The target is the addiction module toxin RelE from Pseudomonadota.

Target sequence: MTRLVHSPEAAQDLEELVDFLRLNRPEYAVETVDLVLDALSVLERHPLMGRPVPQGMRELVISRGRSGYLALYVFDADADVVFVLALRHQREQDYH

Starting binder sequence: DKERRDAILALVVQEVIKYKNSGDFDKLAQIIYNILKDGGVKATEDDLEEIKKKVKKVAAENGGKLSPEGIVEILALVSKIMN

The predicted pose of the binder on its target:
Amino acid sequence: MTRLVHSPEAAQDLEELVDFLRLNRPEYAVETVDLVLDALSVLERHPLMGRPVPQGMRELVISRGRSGYLALYVFDADADVVFVLALRHQREQDYH
Amino acid sequence: DKERRDAILALVVQEVIKYKNSGDFDKLAQIIYNILKDGGVKATEDDLEEIKKKVKKVAAENGGKLSPEGIVEILALVSKIMN
């Protein structure tokens, strides 16, 4: 099973997301964090699931209703390791 | 800003992966430094020396090769330099 390794930047991104949700949407904070972590855990079995994007990264789209999150990662196939580099929040209007 | 940092970190980690078993860590450190400079980071010669020391240190701790944990330490240093 592929190892999932978080960069320091990605770990900080997750912490910032948690803080934002606890302040602004506390009723959804636990559910949303679980969604994000569950989606990332899929990469342990399907490291190529994310779509290729520039600079050799892959992007995993994590959707919840009209809101979404993006995980940016690089897969080291030789070591069977995914390096999660960033976690981004996206809004619906960003897709026009 | 974040997109540029993402791009820099992605390029760095790919070179680190490429060189993880090479033993040529002075060259890797130079490549990392060049990526930072090309990305607009005001990295100094002291930063280059720090990158050299970090890469060699984490390699020495893992039999001359870069482990995933060692790579994370290198990424942490790169993030610090970008701040």

Every structure and every change in binding described here is a computer prediction, not a measurement.

## Trial 1: K2N/L75V

Q: The binder's K2 forms a salt bridge with target D13 and lies against the like-charged R88, while its L75 grazes target S7, P8 and L85. What does K2N/L75V do?

A: It is expected to reduce affinity, so the starting design remains the running best. N2 still touches R88 but loses the salt bridge, and neither V75 nor binder V13 reaches target L85. These losses may outweigh the relief of charge repulsion.

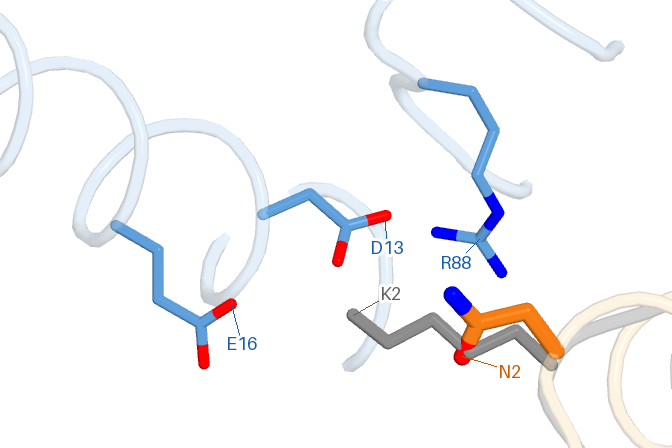
K2N near target D13, E16 and R88, with the old side chain in gray, the new one in orange and target residues in blue. The close-ups each come from a single predicted structure, whose polar contacts are dashed; only those that persist from model to model count as bonds in the text.

## Trial 2: Q14N/P68Q

Q: Binder Q14 hydrogen-bonds to the backbone of target Q55 and touches G56, and binder P68 rests on target F83. How does Q14N/P68Q fare?

A: The calculation disfavors it. N14 keeps the hydrogen bond and trades G56 for V74, while Q68 stays on F83 and hydrogen-bonds to target R3. The contacts do not explain the decline.

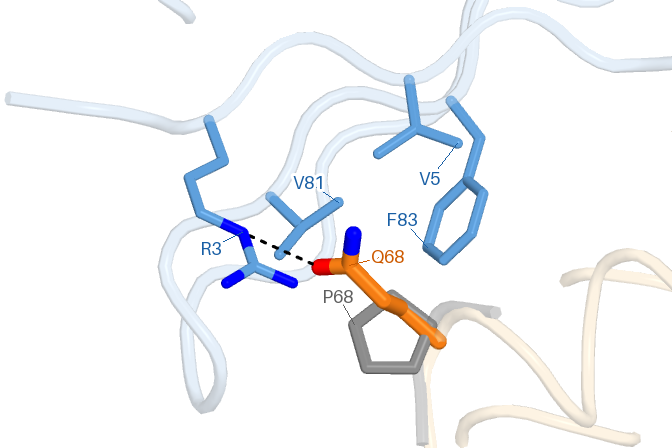
P68Q beside target R3, V5, V81 and F83.

## Trial 3: V13A/P68A

Q: V13, in the binder's first helix, sits on target V74, F83 and L85, and P68, in its fourth, shares F83. What follows from V13A/P68A?

A: The modelled interface deteriorates sharply. A13 retains only L85, while A68 touches V81 and F83. Alanine probably leaves this hydrophobic strand surface poorly covered, though either edit could contribute.

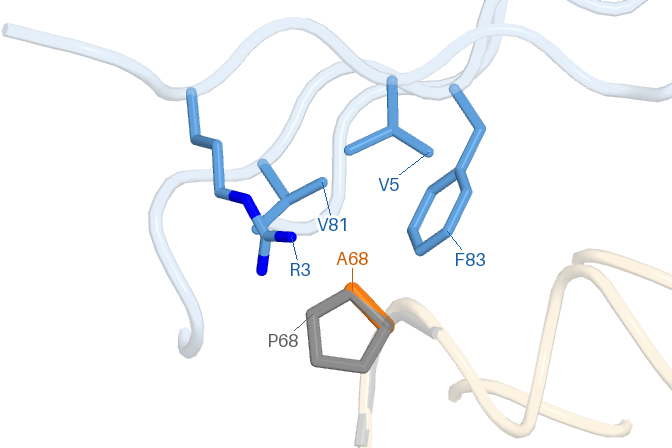
P68A with target R3, V5, V81 and F83.

## Trial 4: P68Y/E69Q

Q: Next to the contact between binder P68 and target F83, binder E69 forms a salt bridge with target R3. What happens with P68Y/E69Q?

A: This variant is expected to be a much weaker binder. It has no reliable predicted placement, so its contacts are unknown. Tyrosine may be too bulky for the proline's spot, and glutamine lacks the charge to pair with R3.

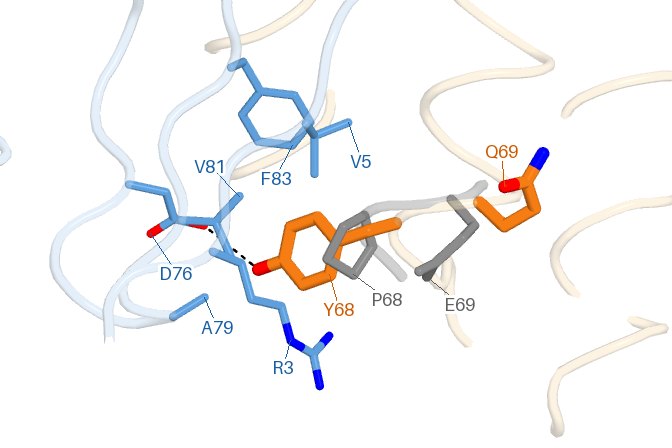
P68Y/E69Q near target R3, V81 and F83.

## Trial 5: D6E/I17N

Q: The binder's D6 touches target L72 and forms a salt bridge with R88, and its I17 lies against target D76 and F83. How does the calculation judge D6E/I17N?

A: It strongly disfavors the pair. E6 keeps the old contacts and adds A86, but N17 loses F83 and binder V13 loses target L85. Thinner hydrophobic cover is a plausible cause, although neither edit is tested alone.

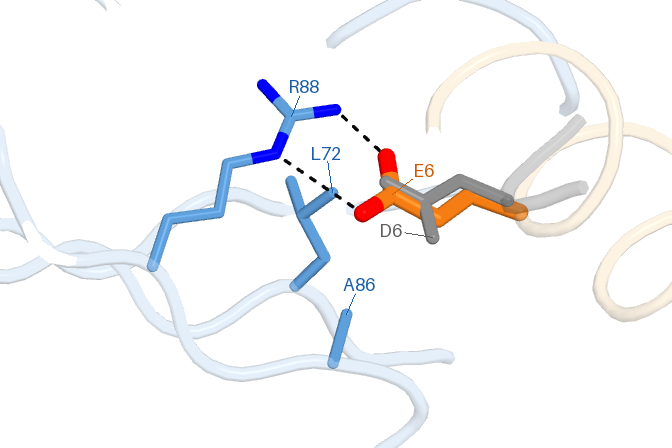
D6E facing target L72, A86 and R88.

## Trial 6: L11Q/V13F

Q: Binder L11 leans on target Q55, and binder V13 covers target V74, F83 and L85. What is the effect of L11Q/V13F?

A: A large drop in affinity is expected, and the binder's position becomes uncertain. Phenylalanine is hydrophobic but may not fit where valine does. Losing the leucine's nonpolar surface could also matter.

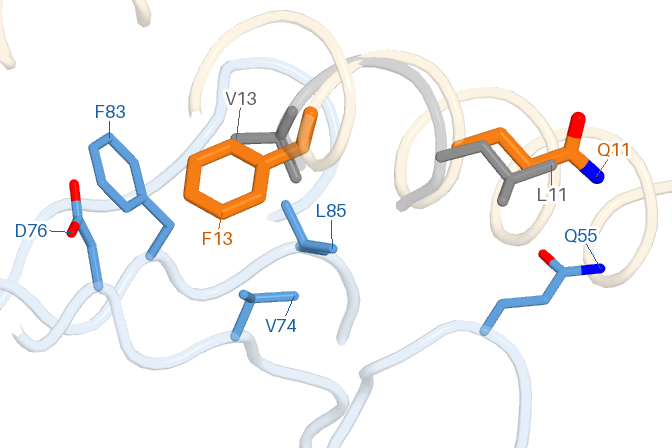
L11Q/V13F with target Q55, V74, F83 and L85.

## Trial 7: Q14E/L75P

Q: The binder's Q14 hydrogen-bonds to the target's Q55 backbone, and its L75 lightly brushes target S7, P8 and L85. Where does Q14E/L75P lead?

A: The modelled interface deteriorates badly, and no trustworthy arrangement emerges. Proline within the fourth helix probably disrupts it, and a charged glutamate cannot donate a hydrogen bond as glutamine can.

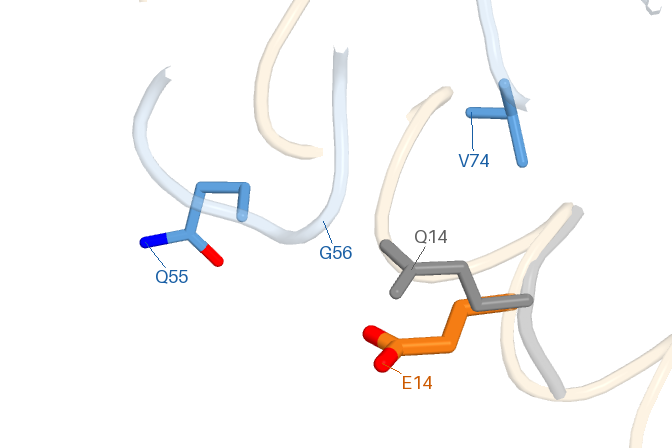
Q14E next to target Q55, G56 and V74.

## Trial 8: L11A/L75V

Q: Binder L11 contacts target Q55, while binder L75 just reaches target S7, P8 and L85. What comes of shortening both with L11A/L75V?

A: The result is expected to be a weaker binder. A11 makes no lasting contact, and binder V72 shifts from target P8 to V5 and F83. As in trial 1, both V75 and binder V13 miss target L85, which suggests that L75 supports the neighboring packing.

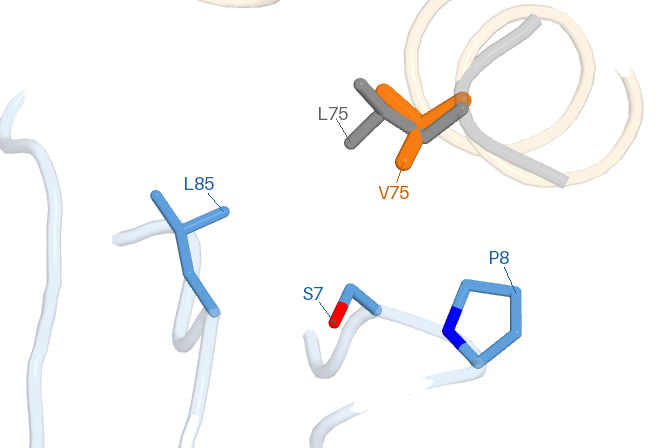
L75V beside target S7, P8 and L85.

## Trial 9: V13D/I17L

Q: Binder V13 lies on target V74, F83 and L85, and one turn along, I17 meets target D76 and F83. How does V13D/I17L perform?

A: It is heavily disfavored by the calculation, which finds no dependable binding position. Burying aspartate against hydrophobic side chains is probably costly, and any effect of the milder I17L cannot be separated out.

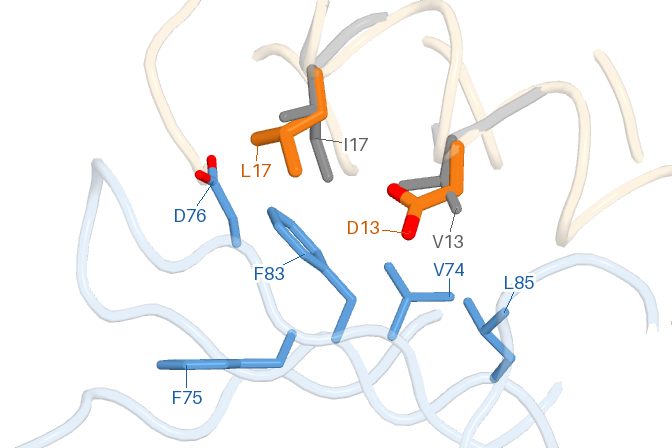
V13D/I17L, laid onto the earlier design's pose, with target V74, D76, F83 and L85.

## Trial 10: A7S/E69R

Q: The binder's A7 touches target Q55, and its E69 pairs with target R3. What does A7S/E69R change?

A: Affinity is expected to fall. S7 of the binder gains a hydrogen bond to Q55, but R69 has no stable partner, and the salt bridge between binder R5 and target E9 disappears. The new hydrogen bond probably cannot make up for the lost charge pairs.

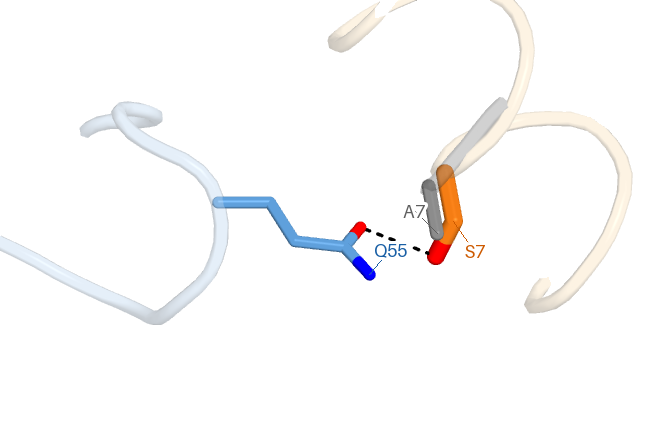
A7S alongside target Q55.

## Trial 11: D6I/D46K

Q: Binder D6 touches target L72 and pairs with R88, whereas D46, in the binder's third helix, makes no steady contact. What is the outcome of D6I/D46K?

A: The pair is expected to enhance affinity, and this design becomes the running best. I6 nestles against target M57, L72 and A86. Binder E3 takes over the salt bridge with R88, and binder K2 no longer crowds that arginine. Isoleucine likely suits this nonpolar patch better than an acid does. K46 stays off the interface, though an indirect contribution is possible.

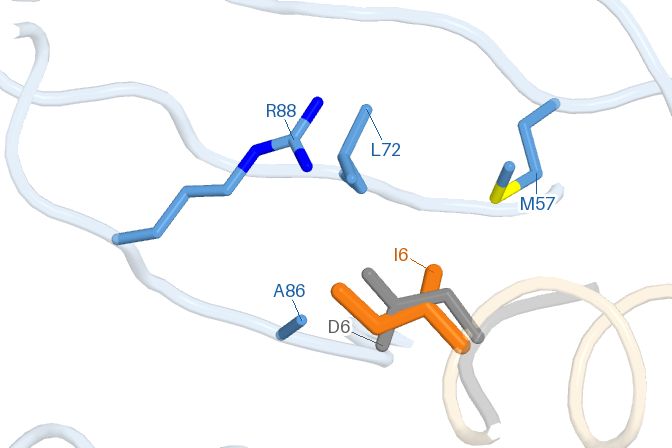
D6I among target M57, L72, A86 and R88.

## Trial 12: V13F/Q14N

Q: In the running best, binder V13 covers target V74, F83 and L85, and Q14 touches target G56 and V74 while hydrogen-bonding to the Q55 backbone. What about V13F/Q14N?

A: Much weaker binding is expected, with no credible placement on the target. This repeats the result of trial 6, which also contains V13F, strengthening the suspicion that the ring is too large.

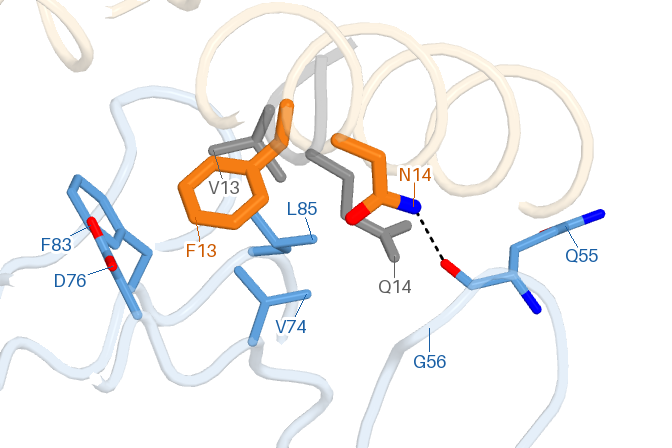
V13F/Q14N with target Q55, G56, V74, F83 and L85.

## Trial 13: Q14N/G39L

Q: Binder Q14 engages target Q55, G56 and V74, while G39, in the binder's second helix, has no regular target partner. How does Q14N/G39L compare?

A: Predicted affinity is essentially unchanged, and the running best stands. N14 keeps only the hydrogen bond to the Q55 backbone, and L39 remains out of contact. The shorter amide seems adequate, which points to V13F as the main problem in trial 12.

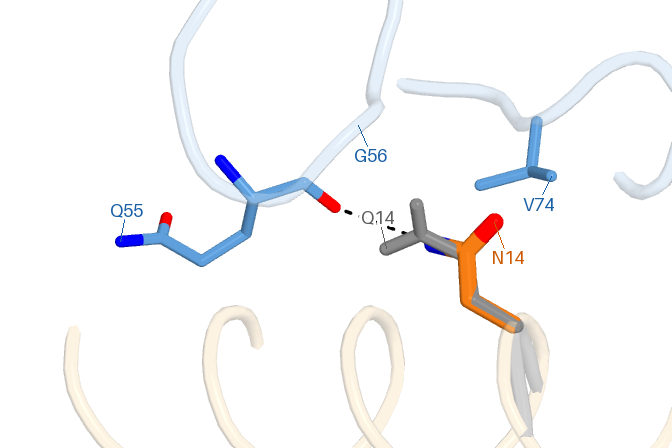
Q14N near target Q55, G56 and V74.

## Trial 14: L9T/Q14N

Q: The binder's L9 lies against target E9, and its Q14 contacts target Q55, G56 and V74. What results from L9T/Q14N?

A: The modelled interface improves, and both edits join the running best. T9 leaves E9 and grazes target L85, while N14 keeps the backbone hydrogen bond and touches V74. Removing a greasy side chain from beside a charged glutamate may help. Trial 13 hints that L9T makes the difference, but it is never tested alone.

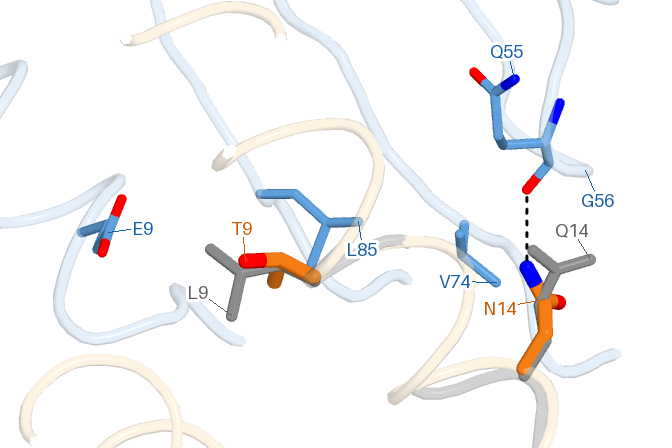
L9T/Q14N with target E9, Q55, G56, V74 and L85.

## Trial 15: K20R/L75Y

Q: Binder K20 now forms salt bridges with target D76 and D78, and binder L75 skims target S7, P8 and L85. What does K20R/L75Y bring?

A: The calculation disfavors it by a wide margin. R20 preserves the salt bridges, and Y75 presses on S7 and P8. However, binder V13, N14 and P68 lose target L85, V74 and F83, respectively. The tyrosine may wedge the binder away from the strands.

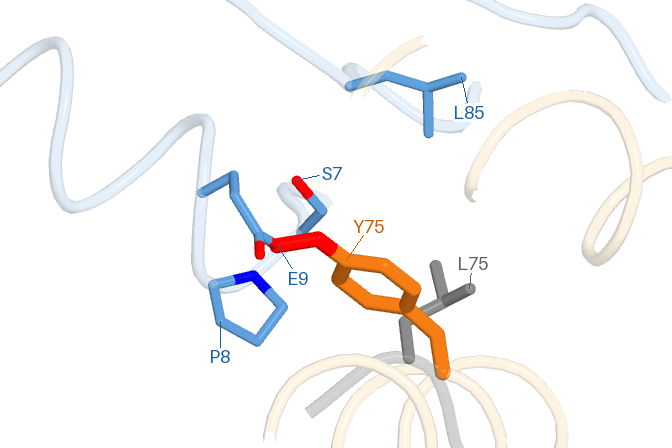
L75Y against target S7, P8, E9 and L85.

## Trial 16: P68D/L75K

Q: Binder P68 sits against target R3, V81 and F83, and binder L75 lightly touches target S7, P8 and L85. How does P68D/L75K turn out?

A: It is expected to reduce affinity greatly, and neither edit is kept. D68 forms a salt bridge with target R3, and K75 with target E9. Yet binder V13, N14 and V72 lose target L85, V74 and P8, respectively. The added charges apparently fail to repay the disturbed packing.

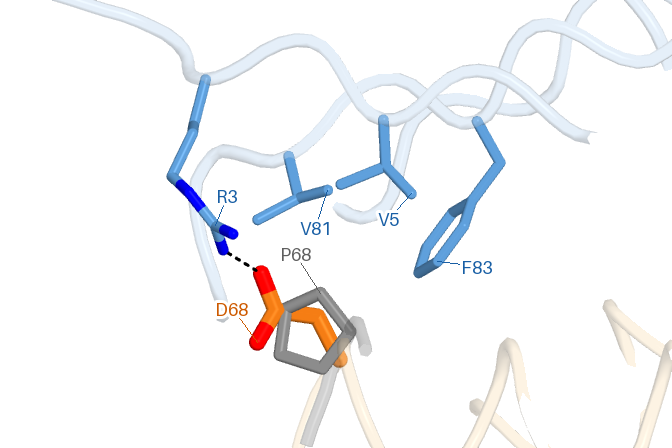
P68D near target R3, V5, V81 and F83.

## The final design

The overall best comes from trial 14. It carries D6I/L9T/Q14N/D46K, has a confidently modelled interface, and is expected to be a much stronger binder than the starting design.

Final sequence: DKERRIAITALVVNEVIKYKNSGDFDKLAQIIYNILKDGGVKATEKDLEEIKKKVKKVAAENGGKLSPEGIVEILALVSKIMN

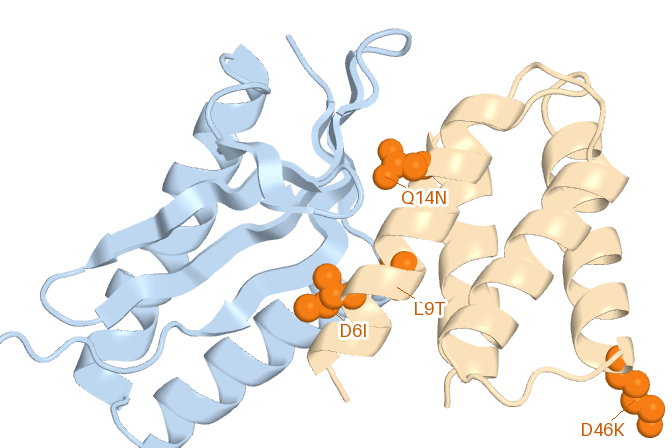
The final complex, with the target in pale blue, the binder in pale orange and the side chains that differ from the start as orange spheres.

## What this target wants

The predictions favor close hydrophobic cover of the target's strands by the binder's first and fourth helices. Binder V13, I17, P68 and I71 gather around target F83, with V13 also reaching V74 and L85, while I6 and A10 cover the patch around target M57. Size appears critical at position 13, where valine is preferred to smaller, aromatic or charged replacements. Every variant that replaces P68 or L75 is also disfavored, even though L75 makes only light contact. Since all edits come in pairs, these single-position preferences are inferences.

Around that core, the favored design has a small polar threonine at position 9 and an amide at position 14 that bonds to the target's Q55 backbone. Its charges complement the target's: binder K2, R5 and K20 meet target D13, E9 and D76/D78, and binder E3 and E69 meet target R88 and R3.

The predictions argue against bulky rings at binder positions 13, 68 and 75, proline within the fourth helix, removing or reversing the charge of E69, and gaining a salt bridge at the expense of hydrophobic packing.